# Swapping side chains on an antibody against YdaS

The surface in question is a largely helical patch, edged by loops, on the YdaS antitoxin of the YdaST toxin-antitoxin system from Burkholderiales. The binder covering it is an antibody Fv, numbered sequentially along each chain. No affinity experiments underlie what follows: structures and outcomes alike are predictions.

Target: MDQFANTVIDRLGGTSAVARICECKPPSVHQWRTDGIPKPRLQFLRVAYPKAFEGLDHLKPAQPVAA

Starting design: VH: QVQLPESGPRLVKPSETLSLTCSVSGESVNNSLYAWTWIRQHPGKGLEWIGNIFHKGVPVYSPSLKTRLTISIDTSKNQFYLRLNSATAADTAVYYCARIGGVGGPKDYDYWIMDVWGQGTTVTVSS VL: DIVMTQSPLSLPVTPGEPASISCRSSQSLLDYKGNNDLDWYLQKPGQSPQLLIYLASKRASGVPDRFSGSGSGTYFTLKISRVEAEDVGVYYCMQTVQPLYTFGQGTKVEIK

Computed backbone of the complex, before any changes:
């Protein structure tokens, strides 16, 4: 289960909405909820719909922060 | 089989607009499985990414060029374009167009690379 | 911007010798799925660049086994186990973790 992908997909209006935006099939987008958003789709969505990605740094793989 | 010849003027005067065309054959520029990119290479130097254009005509630009740069698509001609305003000698380079597409696997590829390149065209910005 | 720094910038070799090129990034190239979004390209003399390695370590189709990539995060290495004459050219690392893509300066590999 990919919490980052689920949040982005839901903010964009759900599985069918994202499938229309990316011009792909809804079952593919549904699978992204488990496997994560493919990089090509992620890069497109970040550029086209930047507001869907606001405040999501806490859902990414952790990076060390300088103490 | 996919080919991406670049074309446009080889000499551009300072302050004029640098305009290039990438003519795509063997694939539709409107195909959502791909994105299209411009890359340049200054004389005796390395590669510099200029910008991409995604399906639906959504561009992304290098920050250093953004204020002067337009990338666009014409689906009826199956071409995409580079337009760089207010050219200077620093814009002298070989310009490449390329396709960004998936490396192997299912039709919803997990990773994109520049898989097809044009042959490059030299543009000189000089008085 | 993510700055990519290659070393060395010039690498003269004798055929049959190993070669090693490093690439360092100013920020981590790990994407949110834990992949290293680092690719290696070769530009042979008079040619357009061609992909050698993607995702830090995966060889592109048709690339010989003598090419290998490794590394993670901010430091990456391309190795050629036995350089051949056809391997001359300029090698570039490239990051694709963000839409602003950047190349290293290039490493010119030449015979001698």
């Amino acid at each position: 289960m990919d919490q980052f992908a689920n949040t982005v997909i839901d903010r964009l209006g759900g599985t069918s909405a994202v499938a229309r935006i990316c011009e792909c099939k809804p079952p593919s987008v549904h699978q992204w909820r488990t496997d994560g958003i493919p990089k090509p789709r992620l890069q497109f969505l970040r550029v086209a719909y930047p507001k869907a990605f606001e405040g999501l740094d806490h859902l990414k793989p952790a990076q060390p922060v300088a103490a | 089989q996919v080919q991406l010849p670049e074309s446009g003027p080889r000499l551009v005067k300072p302050s004029e607009t640098l305009s290039l065309t990438c003519s795509v054959s063997g694939e539709s520029v409107n195909n959502s499985l791909y994105a299209w990119t411009w890359i340049r290479q200054h004389p005796g130097k390395g590669l510099e990414w200029i910008g991409n254009i995604f399906h639906k005509g959504v561009p992304v630009y290098s920050p250093s060029l953004k204020t002067r740069l337009t990338i666009s698509i014409d689906t009826s001609k199956n071409q995409f374009y580079l337009r760089l305003n207010s050219a200077t000698a620093a814009d002298t380079a070989v310009y490449y167009c390329a396709r960004i597409g998936g490396v192997g696997g299912p039709k919803d590829y997990d990773y994109w690379i520049m898989d097809v390149w044009g042959q490059g065209t030299t543009v000189t910005v000089s008085s | 911007d993510i700055v990519m720094t290659q070393s060395p910038l010039s690498l003269p070799v004798t055929p049959g010798e190993p070669a090693s090129i490093s690439c360092r990034s100013s920020q981590s190239l790990l994407d949110y799925k834990g992949n290293n979004d680092l690719d290696w390209y070769l530009q042979k003399p008079g040619q357009s660049p061609q992909l050698l390695i993607y995702l830090a370590s995966k060889r592109a189709s048709g690339v010989p086994d003598r090419f290998s990539g490794s590394g993670s995060g901010t430091y990456f290495t391309l190795k050629i186990s036995r350089v051949e004459a056809e391997d001359v050219g300029v090698y570039y690392c490239m990051q694709t973790v963000q839409p602003l893509y950047t190349f290293g300066q290039g490493t010119k590999v030449e015979i001698k």

Each variant is made from, and compared with, the best design so far, called the working design.

## Variant 1

Q: How does predicted affinity change with heavy-chain p.His55Ile and p.Asp108Ile?

A: It falls sharply, and the starting design stays. Heavy-chain His55 hydrogen-bonds to the backbone of target Ile21 and rests against Cys22, Glu23 and Phe44, while heavy-chain Asp108 forms a salt bridge with target Arg41. Isoleucine can supply neither polar interaction. The variant finds no reliable pose, and either swap could be responsible.

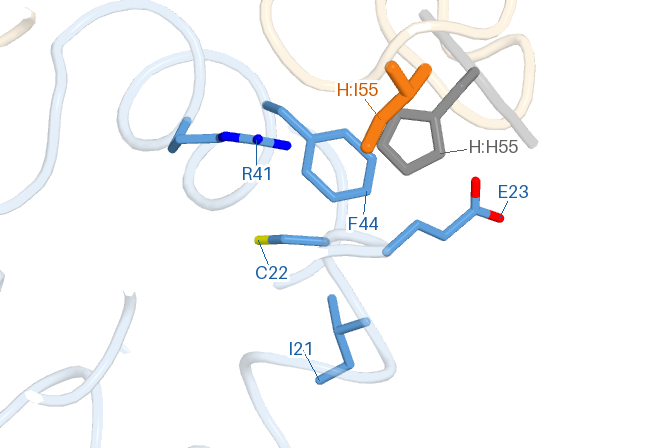
Heavy-chain p.His55Ile (old side chain gray, new orange) with target Ile21, Cys22, Glu23, Arg41 and Phe44 in blue. Throughout, dashed lines are the polar contacts of just the one model drawn; the description keeps to bonds found in a majority of the models.

## Variant 2

Q: Would heavy-chain p.Phe54Tyr and light-chain p.Thr96Ser strengthen the binder's grip?

A: Yes, predicted binding strengthens, and both swaps enter the working design. Heavy-chain Tyr54 keeps phenylalanine's packing against target Gln43, Phe44 and Val47 and adds a hydrogen bond to Gln43. Light-chain Ser96 preserves threonine's hydrogen bonds to target Lys39 and Gln43. The added bond may help, but neither swap is tested alone.

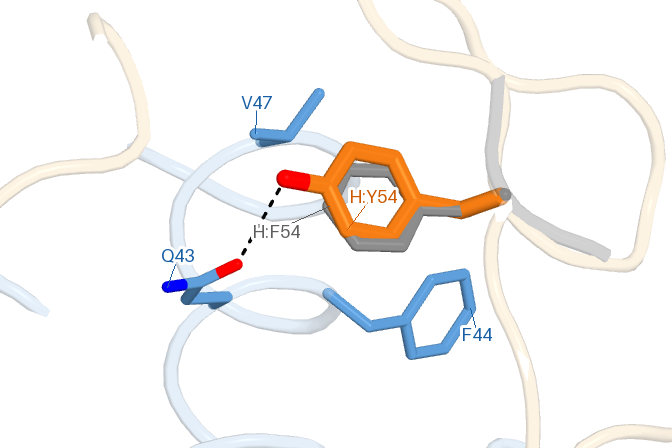
Heavy-chain p.Phe54Tyr with target Gln43, Phe44 and Val47.

## Variant 3

Q: Does the variant with light-chain p.Asn35Asp and p.Gln98Arg hold the target more tightly?

A: Seemingly not; its modelled grip loosens, and it is dropped. Neither position touches the target consistently, before or after. Elsewhere, heavy-chain Ser32 loses a backbone hydrogen bond to target Arg41, so the new charges may act indirectly.

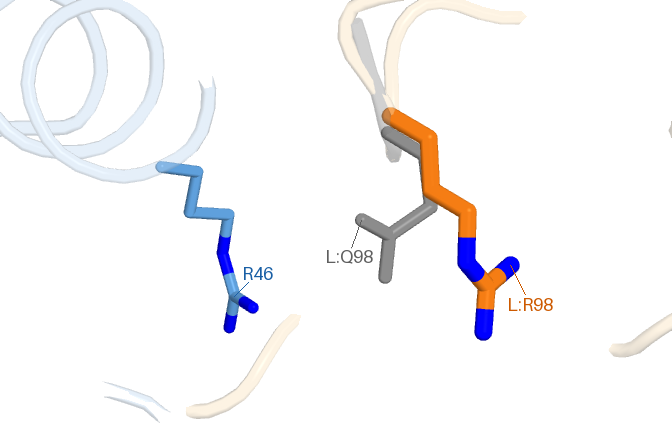
Light-chain p.Gln98Arg with target Arg46.

## Variant 4

Q: Are heavy-chain p.Ser32His and p.Trp112Phe deleterious to binding?

A: No, they are predicted to be neutral, and the working design stands. Heavy-chain His32 gives up serine's bond to the backbone of target Cys22 but meets Glu23 and still bonds to Arg41. Heavy-chain Phe112 lies against target Pro40 as tryptophan does, suggesting the larger ring is dispensable. Heavy-chain His55 and Lys56 lose polar links to target Ile21 and Glu23 without evident net cost.

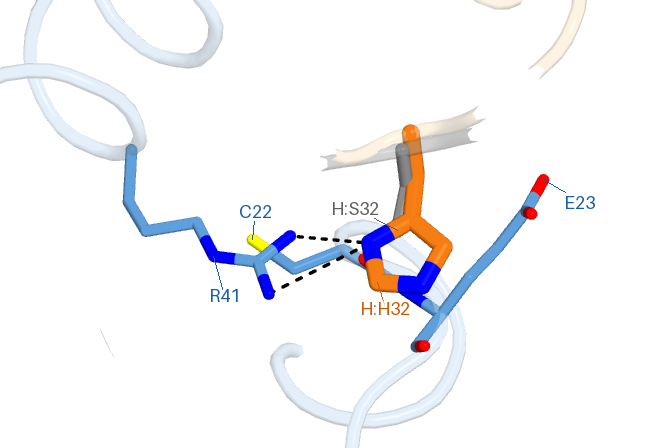
Heavy-chain p.Ser32His with target Cys22, Glu23 and Arg41.

## Variant 5

Q: Are heavy-chain p.Ser32Asn and p.Val58Glu likely to harm binding?

A: Yes, the predicted harm is large, and both are discarded. Heavy-chain Asn32 keeps serine's hydrogen bonds and adds one to the backbone of target Glu23. Heavy-chain position 58 trades valine's packing on target Val47 and Ala48 for glutamate against Phe44 and Ala48, and heavy-chain Tyr54 and His55 lose hydrogen bonds. A charge on this greasy patch is the likelier culprit, though it is not isolated.

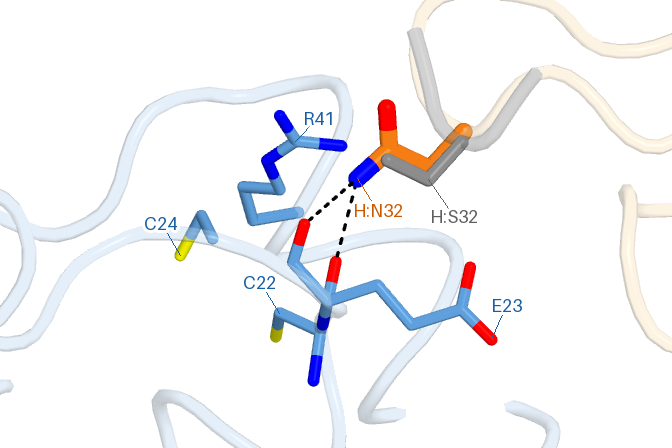
Heavy-chain p.Ser32Asn with target Cys22, Glu23, Cys24 and Arg41.

## Variant 6

Q: How would you describe the impact of light-chain p.Tyr101Phe on binding?

A: Negligible, by prediction, so the working design is unchanged. The ring still leans on target Gln43, but the hydrogen bond goes with the hydroxyl. Heavy-chain Tyr54 also loses its bond to that glutamine, so neither bond seems essential.

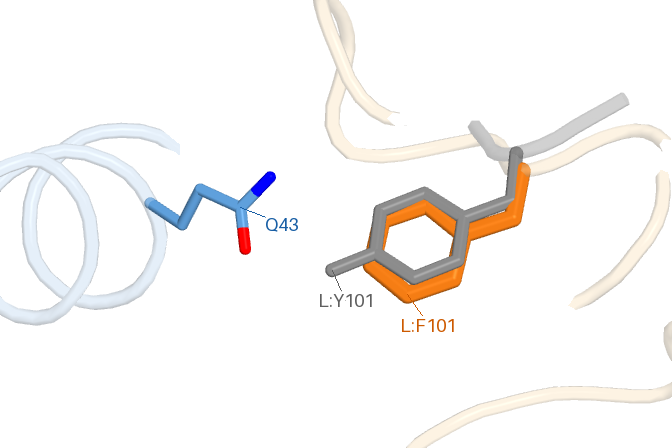
Light-chain p.Tyr101Phe with target Gln43.

## Variant 7

Q: What happens to predicted affinity with light-chain p.Gln98Arg and p.Tyr101Ile?

A: It rises, and both swaps are carried forward. Where glutamine makes no lasting contact, light-chain Arg98 forms a salt bridge with target Asp57 and a backbone hydrogen bond to Gln43, despite the like charges of target Arg46 and Lys60 nearby. Light-chain Ile101 gives up tyrosine's contacts with target Gln43, while light-chain Pro99 gains packing on target Gln43 and Arg46. The same arginine finds no partner in variant 3, so the smaller residue at 101 may let the loop settle differently.

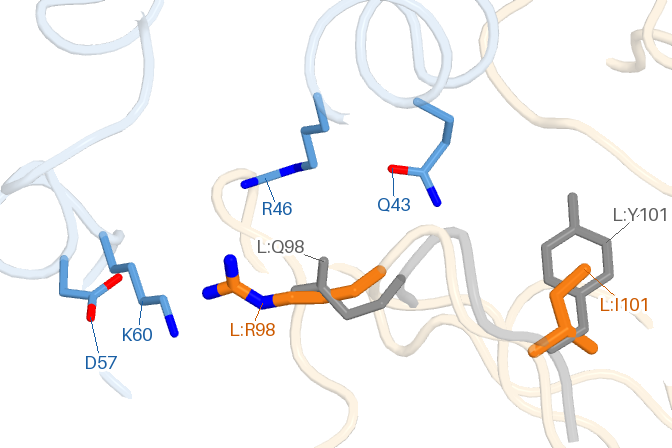
Light-chain p.Gln98Arg and p.Tyr101Ile with target Gln43, Arg46, Asp57 and Lys60.

## Variant 8

Q: Would light-chain p.Pro99Phe strengthen the hold on the target?

A: No, it weakens the predicted hold, and proline stays. Proline nestles against target Gln43, Arg46 and Val47; phenylalanine keeps Arg46 and Val47 but loses Gln43. Proline's compact ring, which also restrains the backbone, probably fits this spot better.

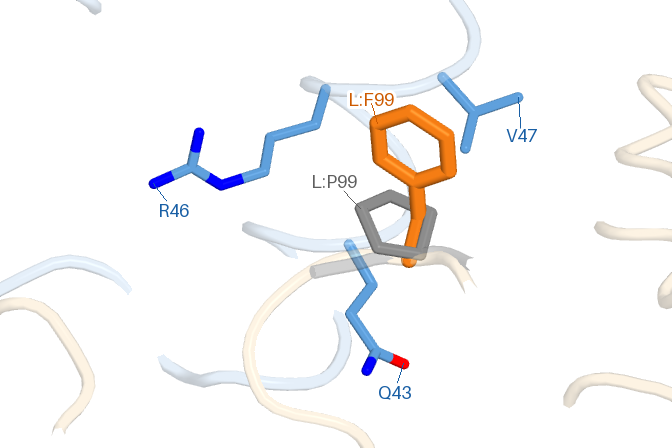
Light-chain p.Pro99Phe with target Gln43, Arg46 and Val47.

## Variant 9

Q: Does the light-chain p.Leu30Phe variant cling more tightly?

A: Seemingly not; its computed grip is similar, and it is set aside. Leucine only grazes target Gln63, whereas phenylalanine rests on target Pro64. Packing against this tail of the target apparently adds little.

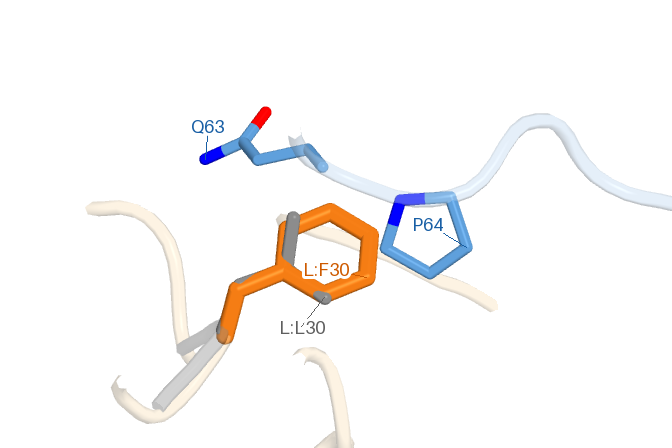
Light-chain p.Leu30Phe with target Gln63 and Pro64.

## Variant 10

Q: Are heavy-chain p.Asp108His and light-chain p.Asp31Leu deleterious to binding?

A: Yes, severely so in the prediction, and neither is kept. Heavy-chain Asp108 touches target Pro38 and pairs with Arg41; histidine, lacking the negative charge, does neither. Light-chain Asp31 merely brushes target Pro61, and leucine makes no stable contact. Light-chain Tyr32 also loses its bond to the backbone of target Ile37. The lost salt bridge is a plausible cause, but either swap may contribute.

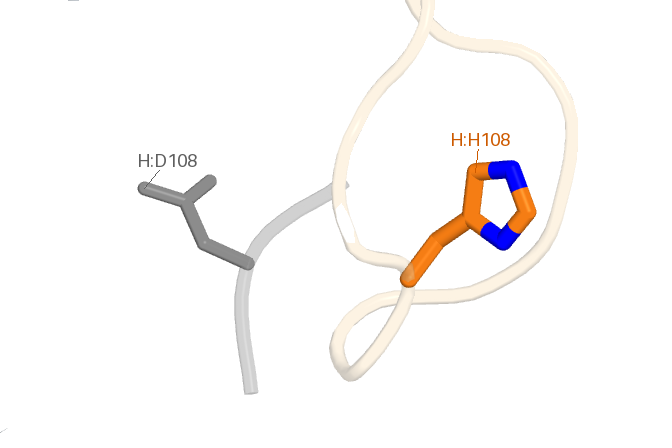
Heavy-chain p.Asp108His, with the old binder laid onto the new pose and no target residue close enough to draw.

## Variant 11

Q: Are heavy-chain p.Asp108Tyr and light-chain p.Tyr32Pro likely to be harmful?

A: Yes, predicted binding suffers greatly, and the working design stands. Heavy-chain Tyr108 loses aspartate's contacts with target Pro38 and Arg41. Light-chain Pro32 still meets target Phe4 and Leu42 but lacks tyrosine's hydrogen bonds to Asp2 and the Ile37 backbone. Each replacement of heavy-chain Asp108 so far fares badly, which suggests its charge matters, though a second swap always accompanies it.

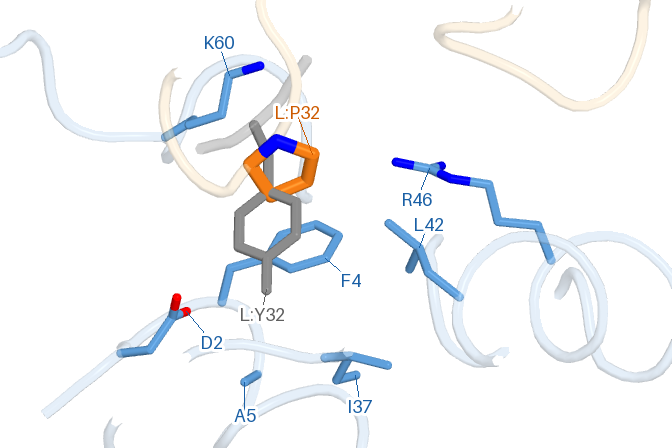
Light-chain p.Tyr32Pro with target residues including Asp2, Phe4, Ile37 and Leu42.

## Variant 12

Q: What is the impact of heavy-chain p.Trp112Glu on binding?

A: Positive, according to the prediction, and it joins the working design. Tryptophan lies against target Pro40 and Gln43; glutamate lies against Lys39 and Pro40. A negative charge plausibly suits this positive stretch of the target, although no salt bridge appears. That would fit variant 4, where an uncharged phenylalanine here accompanies no gain.

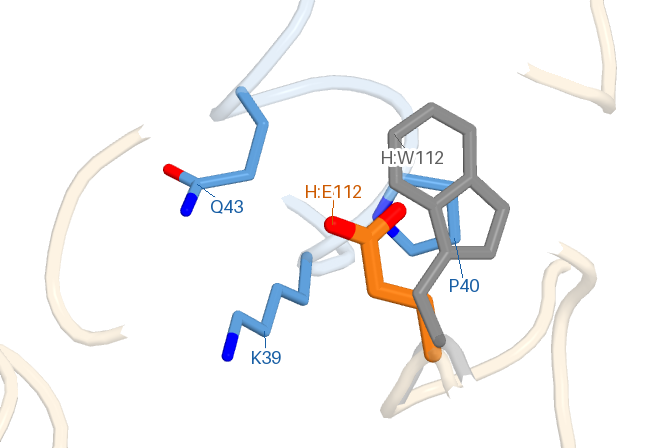
Heavy-chain p.Trp112Glu with target Lys39, Pro40 and Gln43.

## Variant 13

Q: How does predicted affinity respond to heavy-chain p.Tyr111Asp?

A: It holds steady, and tyrosine remains. The ring packs against target Lys39, while aspartate only skims Lys39 and Pro40. Light-chain Ser96 loses a hydrogen bond to target Lys39, but heavy-chain Lys107 gains a salt bridge with target Asp35, perhaps compensating. Another acid near the target lysine is not automatically useful.

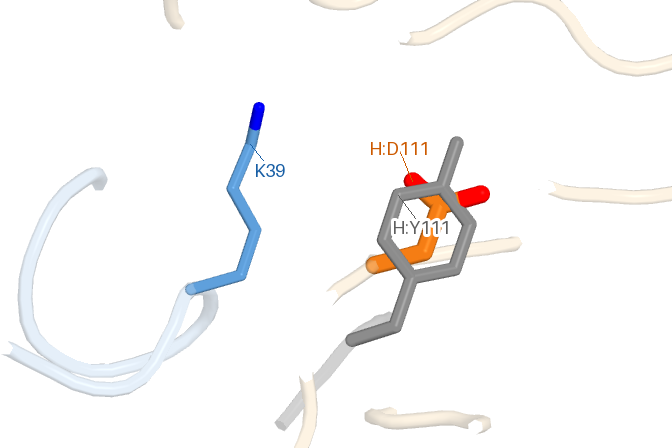
Heavy-chain p.Tyr111Asp with target Lys39.

## Variant 14

Q: Would heavy-chain p.Val58Ala and light-chain p.Pro99Lys strengthen the grip?

A: No, the predicted grip weakens, and both are dropped. Heavy-chain Ala58 still reaches target Ala48 but no longer Val47. Light-chain Lys99 keeps target Val47 but loses Gln43 and Arg46, and light-chain Arg98 loses its salt bridge with target Asp57. Both swaps thin the packing, so the blame cannot be divided.

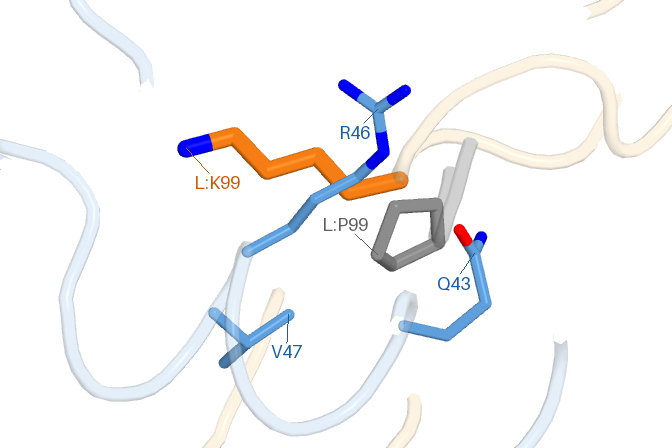
Light-chain p.Pro99Lys with target Gln43, Arg46 and Val47.

## Variant 15

Q: Does the variant with heavy-chain p.Tyr111His and light-chain p.Tyr32Phe hold on more tightly?

A: Seemingly not; the modelled grip stays similar, and neither is adopted. Heavy-chain His111 has only glancing contact with target Lys39, where tyrosine packs. Light-chain Phe32 loses the hydrogen bonds to target Asp2 and Ile37, keeps Phe4, and shifts toward Leu56, Asp57, Leu59 and Lys60. New packing may offset the missing hydroxyl.

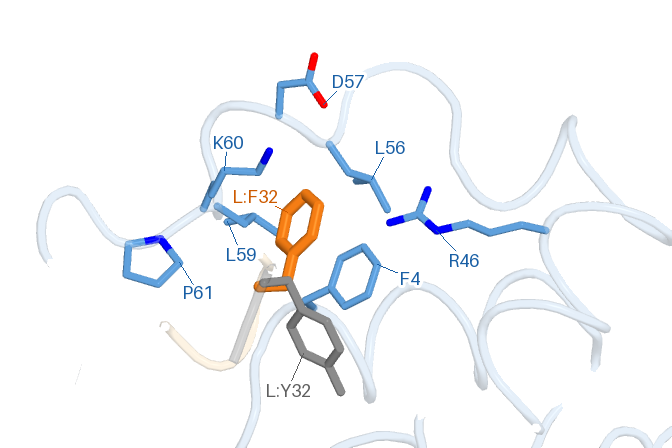
Light-chain p.Tyr32Phe with target residues including Phe4, Leu56, Asp57, Leu59 and Lys60.

## Variant 16

Q: Are heavy-chain p.Pro59Thr and light-chain p.Lys33Leu deleterious?

A: No, they are computed to be neutral, leaving the working design as it is. Heavy-chain position 59 hardly reaches target Val47 with either residue. Light-chain Lys33 rests on target Gly36 and bonds to the Ile37 backbone, whereas leucine only brushes Asp2, Asp35 and Pro61. The lysine's contacts appear expendable.

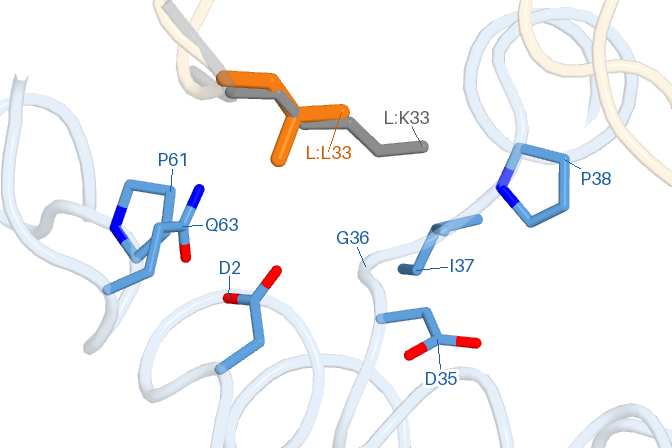
Light-chain p.Lys33Leu with target residues including Asp2, Asp35, Gly36, Ile37 and Pro61.

## Variant 17

Q: Is heavy-chain p.Tyr54Glu likely to harm binding?

A: Yes, the predicted harm is large, and tyrosine stays. Its ring covers target Gln43, Phe44 and Val47, and with glutamate no dependable pose emerges. Since phenylalanine also packs here, the site probably needs a broad nonpolar face rather than a charge.

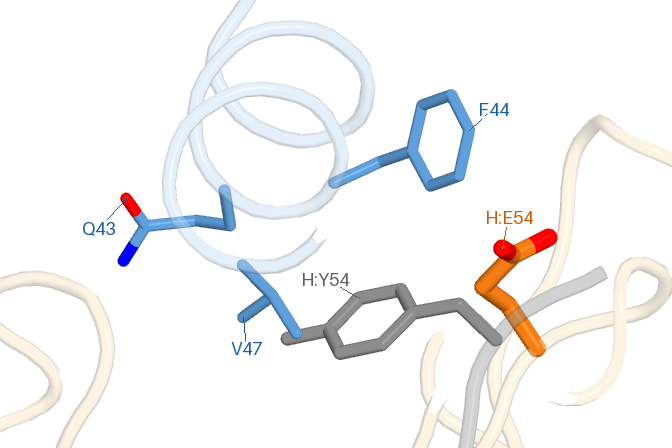
Heavy-chain p.Tyr54Glu, laid onto the earlier design's pose, with target Gln43, Phe44 and Val47.

## What this target wants

The best design overall is variant 12, carrying heavy-chain p.Phe54Tyr and p.Trp112Glu with light-chain p.Thr96Ser, p.Gln98Arg and p.Tyr101Ile. It is predicted to bind far better than the start, through a confidently modelled interface.

Final design: VH: QVQLPESGPRLVKPSETLSLTCSVSGESVNNSLYAWTWIRQHPGKGLEWIGNIYHKGVPVYSPSLKTRLTISIDTSKNQFYLRLNSATAADTAVYYCARIGGVGGPKDYDYEIMDVWGQGTTVTVSS VL: DIVMTQSPLSLPVTPGEPASISCRSSQSLLDYKGNNDLDWYLQKPGQSPQLLIYLASKRASGVPDRFSGSGSGTYFTLKISRVEAEDVGVYYCMQSVRPLITFGQGTKVEIK

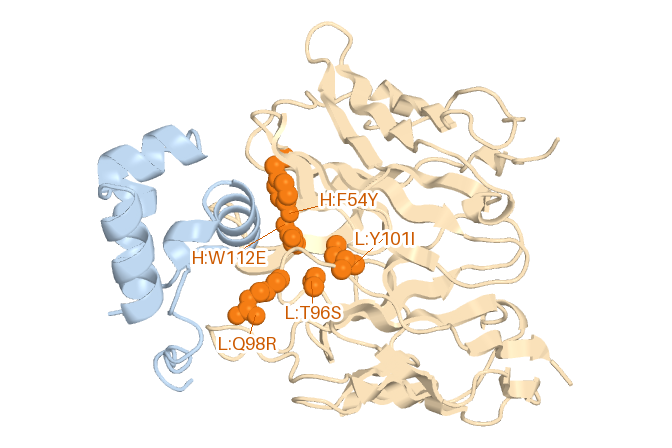
The final complex, target pale blue and binder pale orange, with side chains that differ from the start as orange spheres.

Over target Gln43, Phe44, Val47 and Ala48, the predictions favor close, uncharged packing: an aromatic ring at heavy-chain 54, valine at heavy-chain 58 and proline at light-chain 99. Around target Lys39 they favor glutamate at heavy-chain 112, alongside the salt bridge from light-chain Asp37 and hydrogen bonds from light-chain Ser96. Light-chain Arg98 reaches target Asp57 when paired with light-chain Ile101. Light-chain 32 seems to suit an aromatic ring against target Phe4, while heavy-chain Ser32 and His55 hydrogen-bond to the target backbone at Cys22 and Ile21.

The predictions argue against charge at heavy-chain 54, and probably 58, and against replacing light-chain Pro99. Heavy-chain Asp108 is best left alone, although it is never tested singly and its salt bridge is not among the final design's steady contacts. The swaps tried at light-chain 30 and 33 and heavy-chain 59 and 111 offer no predicted gain.